Side-chain chemistry at the interface of a minibinder and a tick lipid-recognition protein

A protein surface built from strands and loops poses a mixed chemical problem. Its backbone groups and charged side chains need compensation for any water they lose, while its nonpolar side chains call for a partner of complementary shape. The site examined here, on an MD-2-related lipid-recognition domain-containing protein from Rhipicephalinae, placed acidic, basic and hydrophobic residues close together. All structures and effects on binding described below were computed, and none was measured.

The target sequence, which may represent one domain of the protein, was: MFPQFYTGGDFKEVRVNPCTQLPCNFERGKSVGIEVDFTPEANFDRLQATFKGELTPGTWLPLPGFKKNACAKSGLECPLEAGKQYTFSKQISVLPSFPTLEIKAEVRLKAGNGTTIFCFYVPVKIV

The 64-residue minibinder began as: MPDRVRAFLLMLFDEVRYIGSVELNDDGVIVYIFLARRGDRRYWVFVYFTPDGELRIRFERIPQ

This is the structural model for those sequences.
């Protein structure tokens, strides 16, 4: 079964701060801001966001403490209206205990009906 | 740099072609420019790092 590839929305802009190179250096003990400007393709409600890191191919681990409810504290107002532009905004804490790794980070926004609104990947080096 | 950015964009798009780069203003901000496709949608994609250390990726959908 193939995953849904971004059928629920369209990107306008992605911002990652701080990030001065690719892969982005995520510094232990600091926070990283991620913002996504997007336009949903339909009306959506019951939004959930996930933030995961791929440690080895096929092995994804969620960020501890990341809150899934994207209808709160994410810059979004639920329900989303089709065709309107929204900004998803989250701060990611890079724990001091994280190992030095180069990983692929995934940020995904899903609607309550299971549609992926957007899925964004960031190549990251934990430093 | 363009090779790493293109590889990254291929995680989001089905096809990505590097077009070139331009320097914005006198501040030395370099914008990397790509053409990309996801399904039947095509985009200009602009990738750059701001002077205050932020990665920005802007997507401009190309009308059919």
């Amino acid at each position: 079964m193939f995953p849904q590839f971004y059928t629920g929305g369209d990107f306008k802009e992605v911002r990652v701060n701080p990030c001065t190179q690719l892969p982005c250096n995520f510094e232990r003990g600091k926070s990283v801001g991620i913002e996504v400007d997007f336009t949903p393709e339909a009306n959506f409600d019951r939004l959930q966001a996930t933030f995961k890191g791929e440690l080895t191919p096929g092995t994804w681990l969620p960020l501890p403490g990341f809150k899934k409810n994207a209808c709160a504290k994410s810059g979004l107002e639920c329900p989303l209206e089709a065709g309107k532009q929204y900004t998803f905004s989250k701060q990611i804490s890079v724990l001091p205990s994280f190992p030095t790794l180069e990983i692929k980070a995934e940020v995904r926004l899903k609607a309550g009906n299971g549609t992926t609104i957007f899925c964004f990947y960031v190549p990251v080096k934990i430093v | 740099m363009p090779d790493r950015v293109r590889a990254f964009l291929l995680m989001l798009f089905d096809e990505v072609r590097y077009i070139g780069s331009v320097e914005l203003n006198d501040d030395g901000v370099i914008v990397y420019i790509f053409l990309a496709r996801r399904g039947d949608r095509r985009y200009w994609v602009f990738v750059y790092f701001t002077p205050d250390g932020e990665l920005r990726i802007r997507f401009e959908r190309i009308p059919q």

In the starting model, the binder's fourth strand paired with the target backbone at Lys12, Val14, Val16 and Cys19, and its first helix lay against target Leu22, Lys104, Phe120, Tyr121 and Pro123. A script chose the edits and applied them to the template, meaning the best design up to that point.

With p.Phe59Lys, in the fourth strand, computed binding went up. The phenylalanine had rested against the target from Phe11 to Val14. Lysine kept the Phe11 contact and the backbone pairing with target Lys12, and added a salt bridge to target Asp10 and a hydrogen bond to the Phe11 backbone. These polar bonds probably outweighed the lost packing and the separation of binder Tyr43 from Asp10. This design became the template.

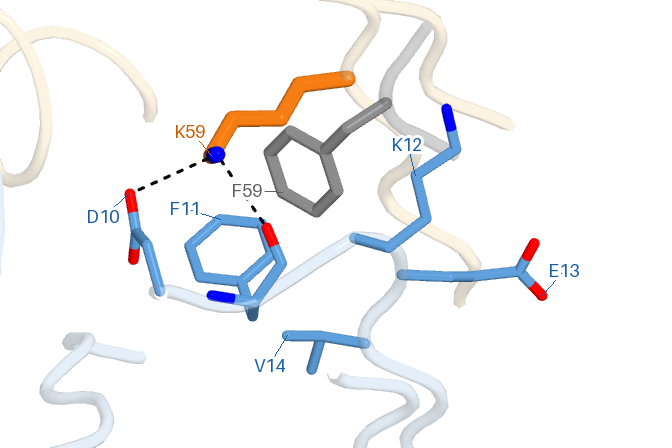
The p.Phe59Lys edit, with the old side chain in gray, the new one in orange and target Asp10 to Val14 in blue. In every panel, a dashed line is a polar contact in that particular model; the discussion ignores those that don't recur across predictions.

The combination p.Gly39Ser/p.Glu54Ser/p.Leu55Phe sent computed binding far down. In the fourth strand, Ser54 still hydrogen-bonded to target Asn17 but no longer touched Arg15, while Phe55 kept its backbone pairing and reached target Leu22, which binder Phe49 lost. Ser39, in a loop, made no lasting contact. Either the missing acid or crowding by the new ring could have been responsible.

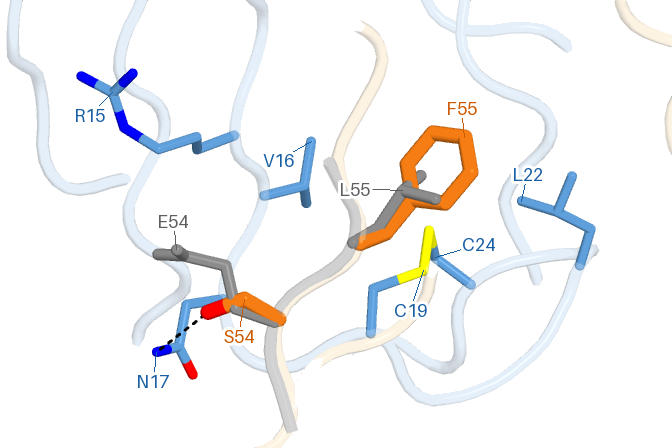
The p.Glu54Ser/p.Leu55Phe edits beside target Arg15, Val16, Asn17, Cys19 and Leu22.

After p.Leu12Met/p.Phe49Trp/p.Arg56Trp, computed binding went down. Met12 in the binder helix retained the partners of leucine. Trp49, in the third strand, traded packing on target Cys19 for a hydrogen bond to its backbone, and Trp56, in the fourth, replaced a salt bridge to target Glu13 with simple packing. The lost ion pair was a plausible cost, although no edit was isolated.

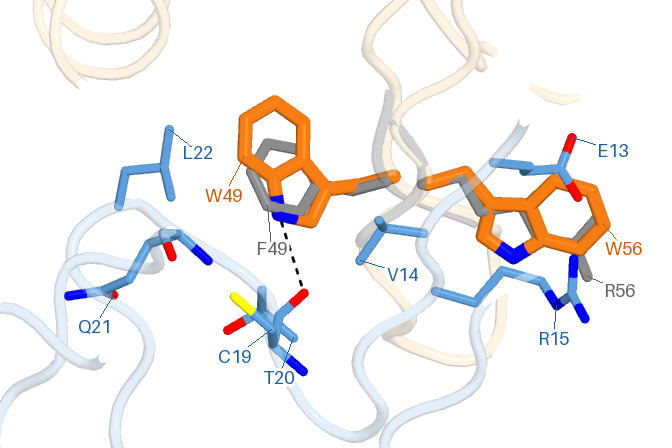
The p.Phe49Trp/p.Arg56Trp edits with target Glu13 to Arg15 and Cys19 to Leu22.

The single edit p.Glu54Leu brought computed binding down sharply. Leucine lay against target Arg15 and Asn17 as glutamate had, but could not hydrogen-bond to Asn17. Binder Arg56 also now sat close to the like charge of Arg15, suggesting that the carboxylate had both supplied a bond and tempered a positive patch.

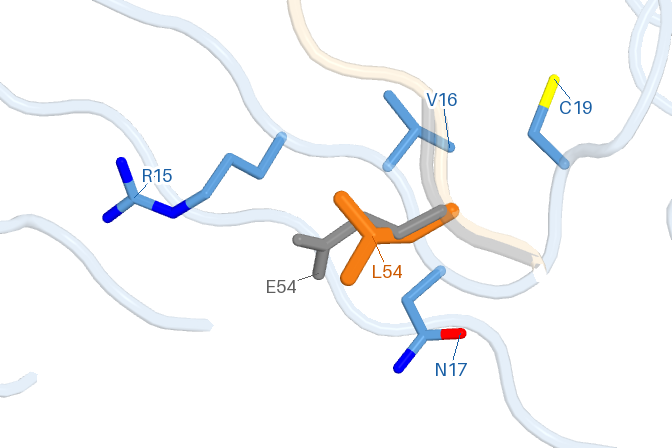
The p.Glu54Leu edit near target Arg15 and Asn17.

For p.Leu12Thr/p.Arg58Ile, computed binding went down by a wide margin. The shorter Thr12 only grazed target Phe11, Phe120 and Tyr121, the aromatic group on which leucine had rested. In the fourth strand, Ile58 touched target Glu13 but lacked the arginine's salt bridge. Removing a positive charge near target Lys12 apparently did not offset these losses.

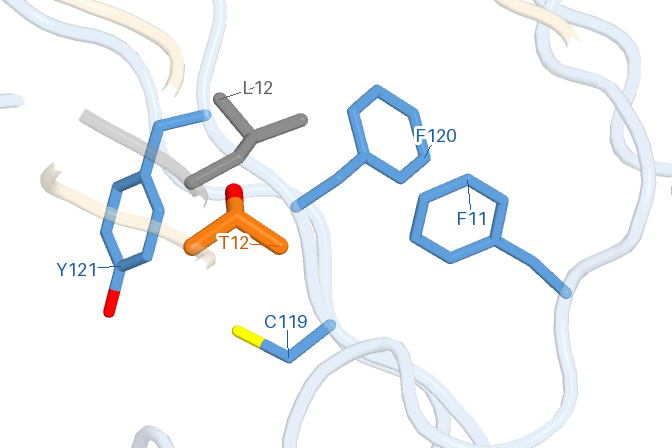
The p.Leu12Thr edit among target Phe11, Cys119, Phe120 and Tyr121.

When p.Glu54Phe was introduced, computed binding went down steeply. The ring preserved contact with target Arg15 and Asn17, but the hydrogen bond to Asn17 disappeared. Together with the leucine result, this implied that nonpolar bulk, whether aliphatic or aromatic, was a poor substitute for the carboxylate.

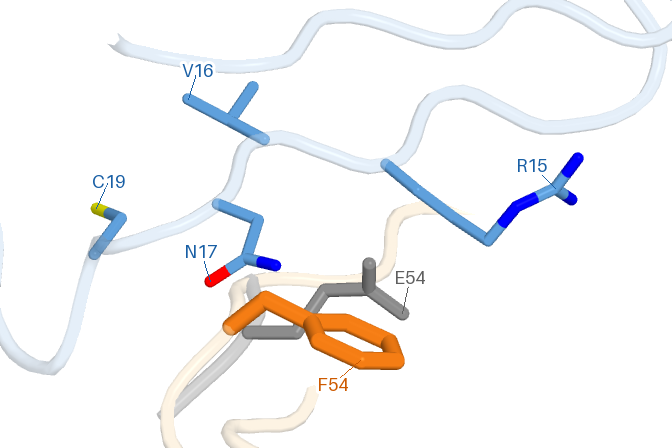
The p.Glu54Phe edit next to target Arg15 and Asn17.

In the design carrying p.Phe8Asn/p.Asp40Glu/p.Phe49Ser, computed binding went down. Asn8, in the helix, gave up target Leu22 and bonded to the backbone of target Tyr121. Binder Ser49 bonded to the backbone of target Cys19 and Thr20 but packed against Thr20 alone, and Glu40 in the binder loop found no steady partner. The new hydrogen bonds seemed insufficient to repay the removal of two rings.

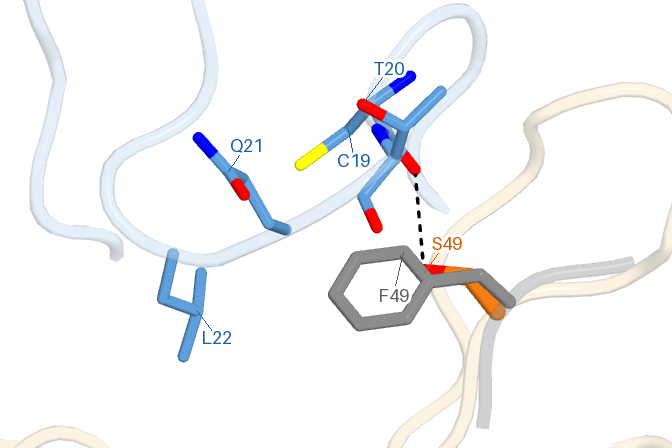
The p.Phe49Ser edit with target Cys19 to Leu22.

The edits p.Phe8Trp/p.Met11Tyr/p.Phe49Tyr drove computed binding far down. In the binder helix, Trp8 kept target Leu22 and Pro123, whereas Tyr11 lost Pro123. Binder Tyr49 lost Leu22, and binder Ile57 ceased to pack on target Val14. The larger side chains may have disturbed the fit, but their separate shares were unknown.

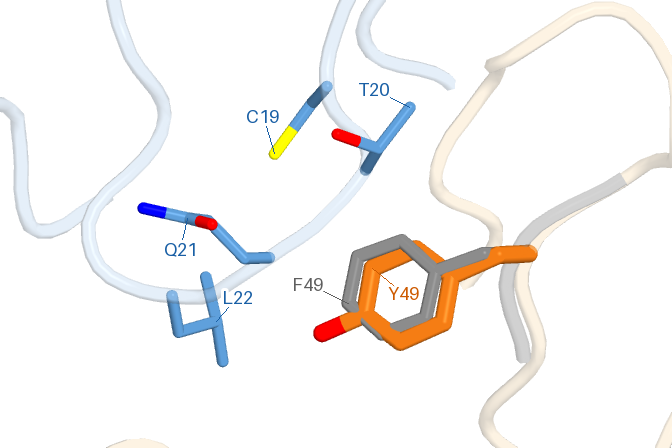
The p.Phe49Tyr edit alongside target Cys19 to Leu22.

With p.Leu12Val alone, computed binding went down. Of the target residues Phe11, Phe120 and Tyr121, valine reached only the last, and several contacts shifted elsewhere. A short, beta-branched residue probably suited this helical position poorly, as the threonine design had also suggested.

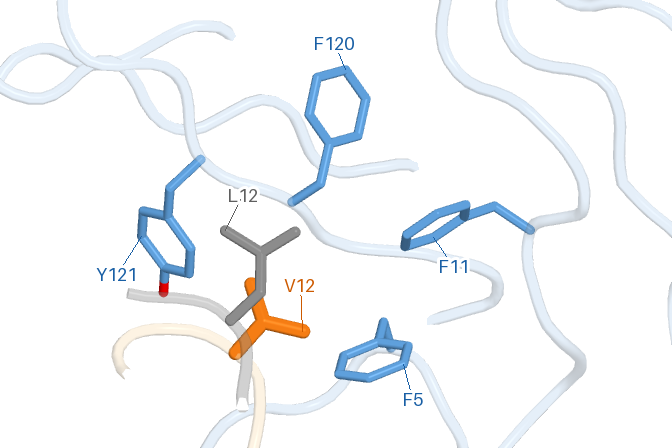
The p.Leu12Val edit with target Phe5, Phe11, Phe120 and Tyr121.

Following p.Phe49Ile, computed binding went down greatly. Phenylalanine had spanned the target loop from Cys19 to Leu22, while isoleucine covered only Thr20 and Gln21. Binder Leu55 also lost its backbone bond to Cys19, so the ring may have helped to secure that end of the strand pairing.

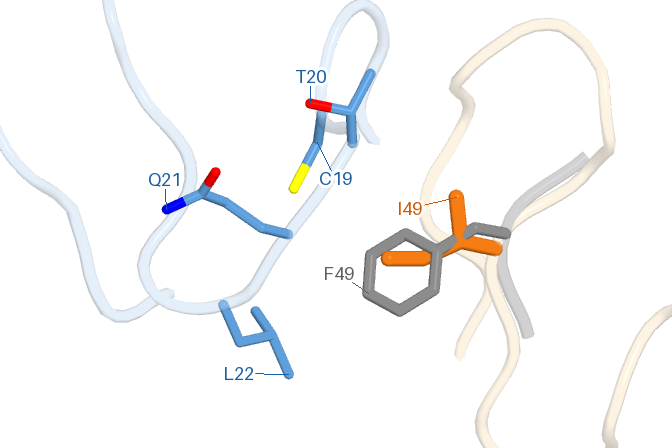
The p.Phe49Ile edit beside target Cys19 to Leu22.

The set p.Phe49Leu/p.Glu54His/p.Arg56Leu took computed binding far down. It replaced the ring on the target loop, the acid bonded to target Asn17 and the base paired with target Glu13. The binder could not be placed reliably, so no new contacts were available to explain the result.

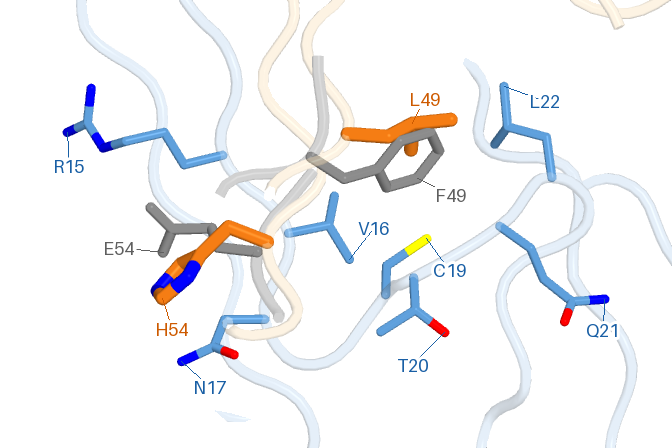
The p.Phe49Leu/p.Glu54His edits with target Arg15 to Asn17 and Cys19 to Leu22.

For p.Gly39Asn/p.Arg41Lys/p.Arg56Lys, computed binding went down sharply. Neither Asn39 nor third-strand Lys41 of the binder held a steady contact, although Arg41 had touched target Phe5. Binder Lys56 stayed against target Arg15 without bridging to Glu13, and the bonds from binder Glu54 to target Asn17 and from binder Arg38 to target Asp10 were lost. Conserving charge had not conserved the polar network.

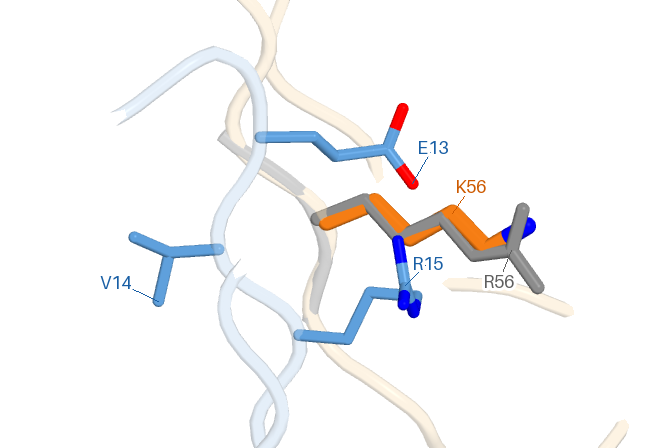
The p.Arg56Lys edit near target Glu13, Val14 and Arg15.

The edit p.Arg4Ile left computed binding essentially unchanged. Early in the helix, a hydrogen bond to the backbone of target Leu22 gave way to packing on the same residue, apparently an even exchange. The template was retained.

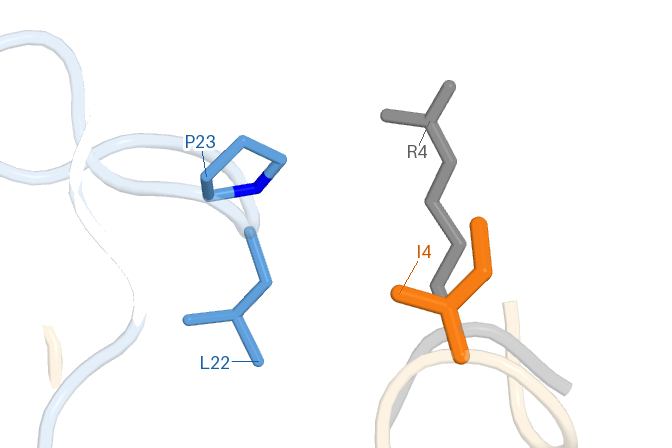
The p.Arg4Ile edit beside target Leu22 and Pro23.

In the design carrying p.Arg4Pro/p.Phe8Met/p.Ile57Val, computed binding went up. Binder Met8 added target Val122 to the Leu22 and Pro123 contacts of phenylalanine. Pro4 gave up the bond to target Leu22, against which binder Val5 now packed. Binder Val57 kept its backbone pairing with target Val14 while its packing moved to Phe11. Flexible methionine may have fitted this nonpolar patch better, but credit could not be assigned, and all three edits joined Lys59 in the template.

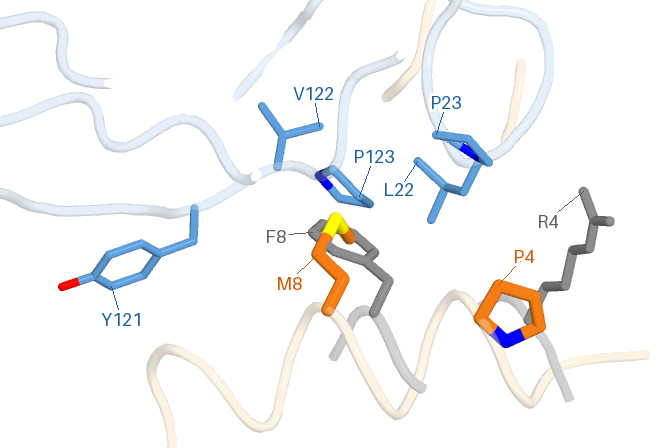
The p.Arg4Pro/p.Phe8Met edits with target Leu22, Pro23 and Tyr121 to Pro123.

After p.Glu54Leu/p.Leu55Ala, computed binding went down steeply. Binder Leu54 again lacked the bond to target Asn17, and Ala55 kept its backbone bonds but no longer packed on target Val16. Because p.Glu54Leu had been very costly by itself, the added effect of alanine was uncertain.

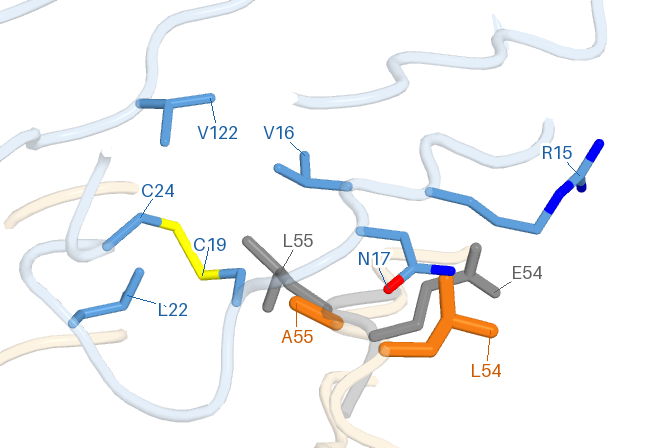
The p.Glu54Leu/p.Leu55Ala edits near target Arg15, Val16, Asn17 and Cys19.

The pair p.Leu55Ile/p.Arg58Leu pushed computed binding far down. Binder Ile55 kept the contacts of leucine and added target Leu22, while Leu58 lay against target Lys12 and Glu13. Nearby, however, binder Glu54 and Arg56 lost their bonds to target Asn17 and Glu13, respectively. The cost may therefore have been indirect.

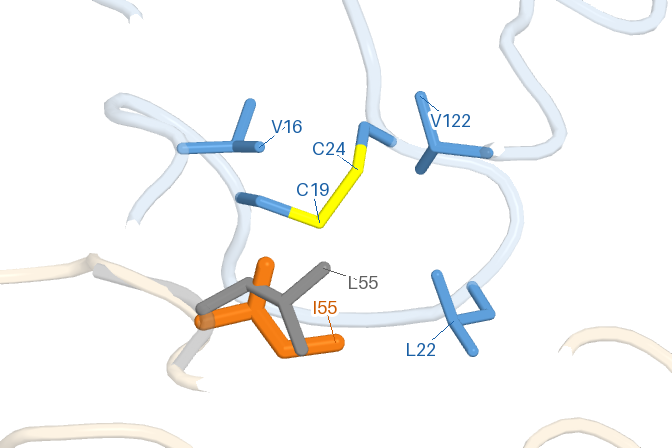
The p.Leu55Ile edit among target Val16, Cys19, Leu22, Cys24 and Val122.

With p.Met8Leu, computed binding went down. Leucine held target Leu22 and Pro123 but missed Val122, and contacts gained elsewhere in the helix did not compensate. This supported the inference that the reach of unbranched methionine was useful.

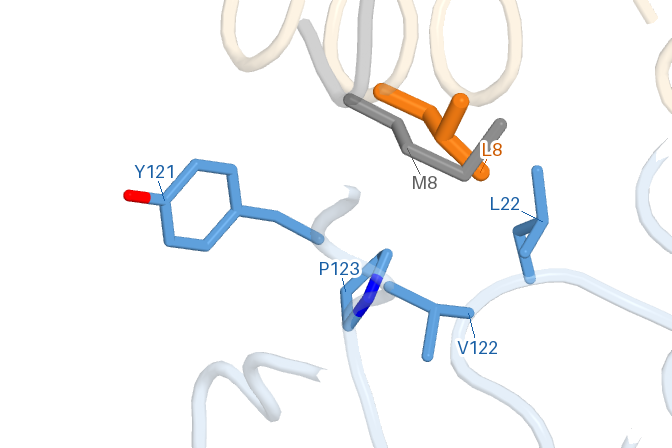
The p.Met8Leu edit with target Leu22 and Tyr121 to Pro123.

When p.Phe49Gln was made, computed binding went down by a large margin. Glutamine contacted only Thr20 of the target loop, bonding to its backbone. Binder Glu54 lost its bond to target Asn17, and Leu55 lost both its packing on target Val16 and its backbone bond to Cys19. Once more, the phenyl ring appeared to support the neighbouring strand.

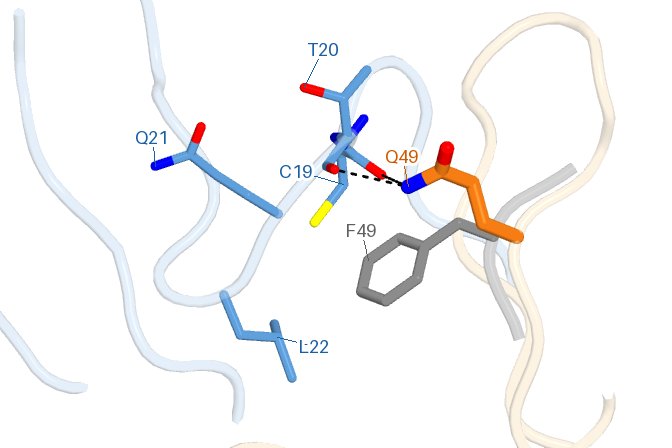
The p.Phe49Gln edit next to target Cys19 to Leu22.

Following p.Leu12Asn/p.Arg38Leu, computed binding went up. In this template, binder Leu12 had touched target Phe11 and Tyr121, whereas asparagine packed on Phe120 and Tyr121 and hydrogen-bonded to the Tyr121 backbone. Binder Met11 also gained target Pro123, and Val57 gained Phe120. The new bond, which neither threonine nor valine had made, offered a likely explanation. Position 38, in the binder's second strand, had no steady contact before or after, but an indirect contribution could not be excluded. Both edits were kept.

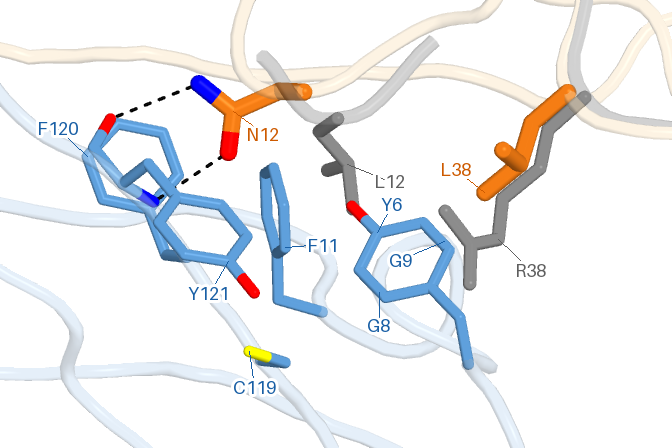
The p.Leu12Asn/p.Arg38Leu edits with target Tyr6, Phe11, Phe120 and Tyr121.

The best design overall thus carried p.Arg4Pro/p.Phe8Met/p.Leu12Asn/p.Arg38Leu/p.Ile57Val/p.Phe59Lys. Its computed binding had gone up greatly from the start, and its interface was predicted with confidence.

Its sequence was: MPDPVRAMLLMNFDEVRYIGSVELNDDGVIVYIFLARLGDRRYWVFVYFTPDGELRVRKERIPQ

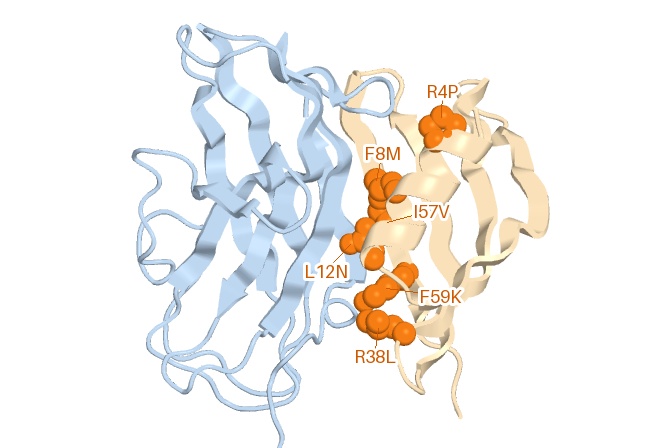
The whole final complex, with the target in pale blue, the binder in pale orange and the side chains that differ from the start as orange spheres.

Taken together, the predictions favored a binder strand that paired, through positions 53, 55, 57 and 59, with the target backbone between Lys12 and Cys19. The clearest side-chain preferences were glutamate at 54 beside target Arg15 and Asn17, lysine at 59 near target Asp10 and Phe11, and phenylalanine at 49 across the adjoining target loop. In the final model, Lys59 retained its hydrogen bond to the Phe11 backbone, while binder Arg41 supplied the salt bridge to Asp10. Keeping binder Leu55, Arg56 and Arg58 was also favored, although that evidence came only from combined edits.

On the binder helix, the predictions favored methionine at 8, reaching target Val122, and probably asparagine at 12, bonding to the backbone of target Tyr121, while position 4 tolerated varied chemistry. They argued against nonpolar residues at binder position 54, short beta-branched residues at 12, and every replacement tried for the phenyl ring at 49.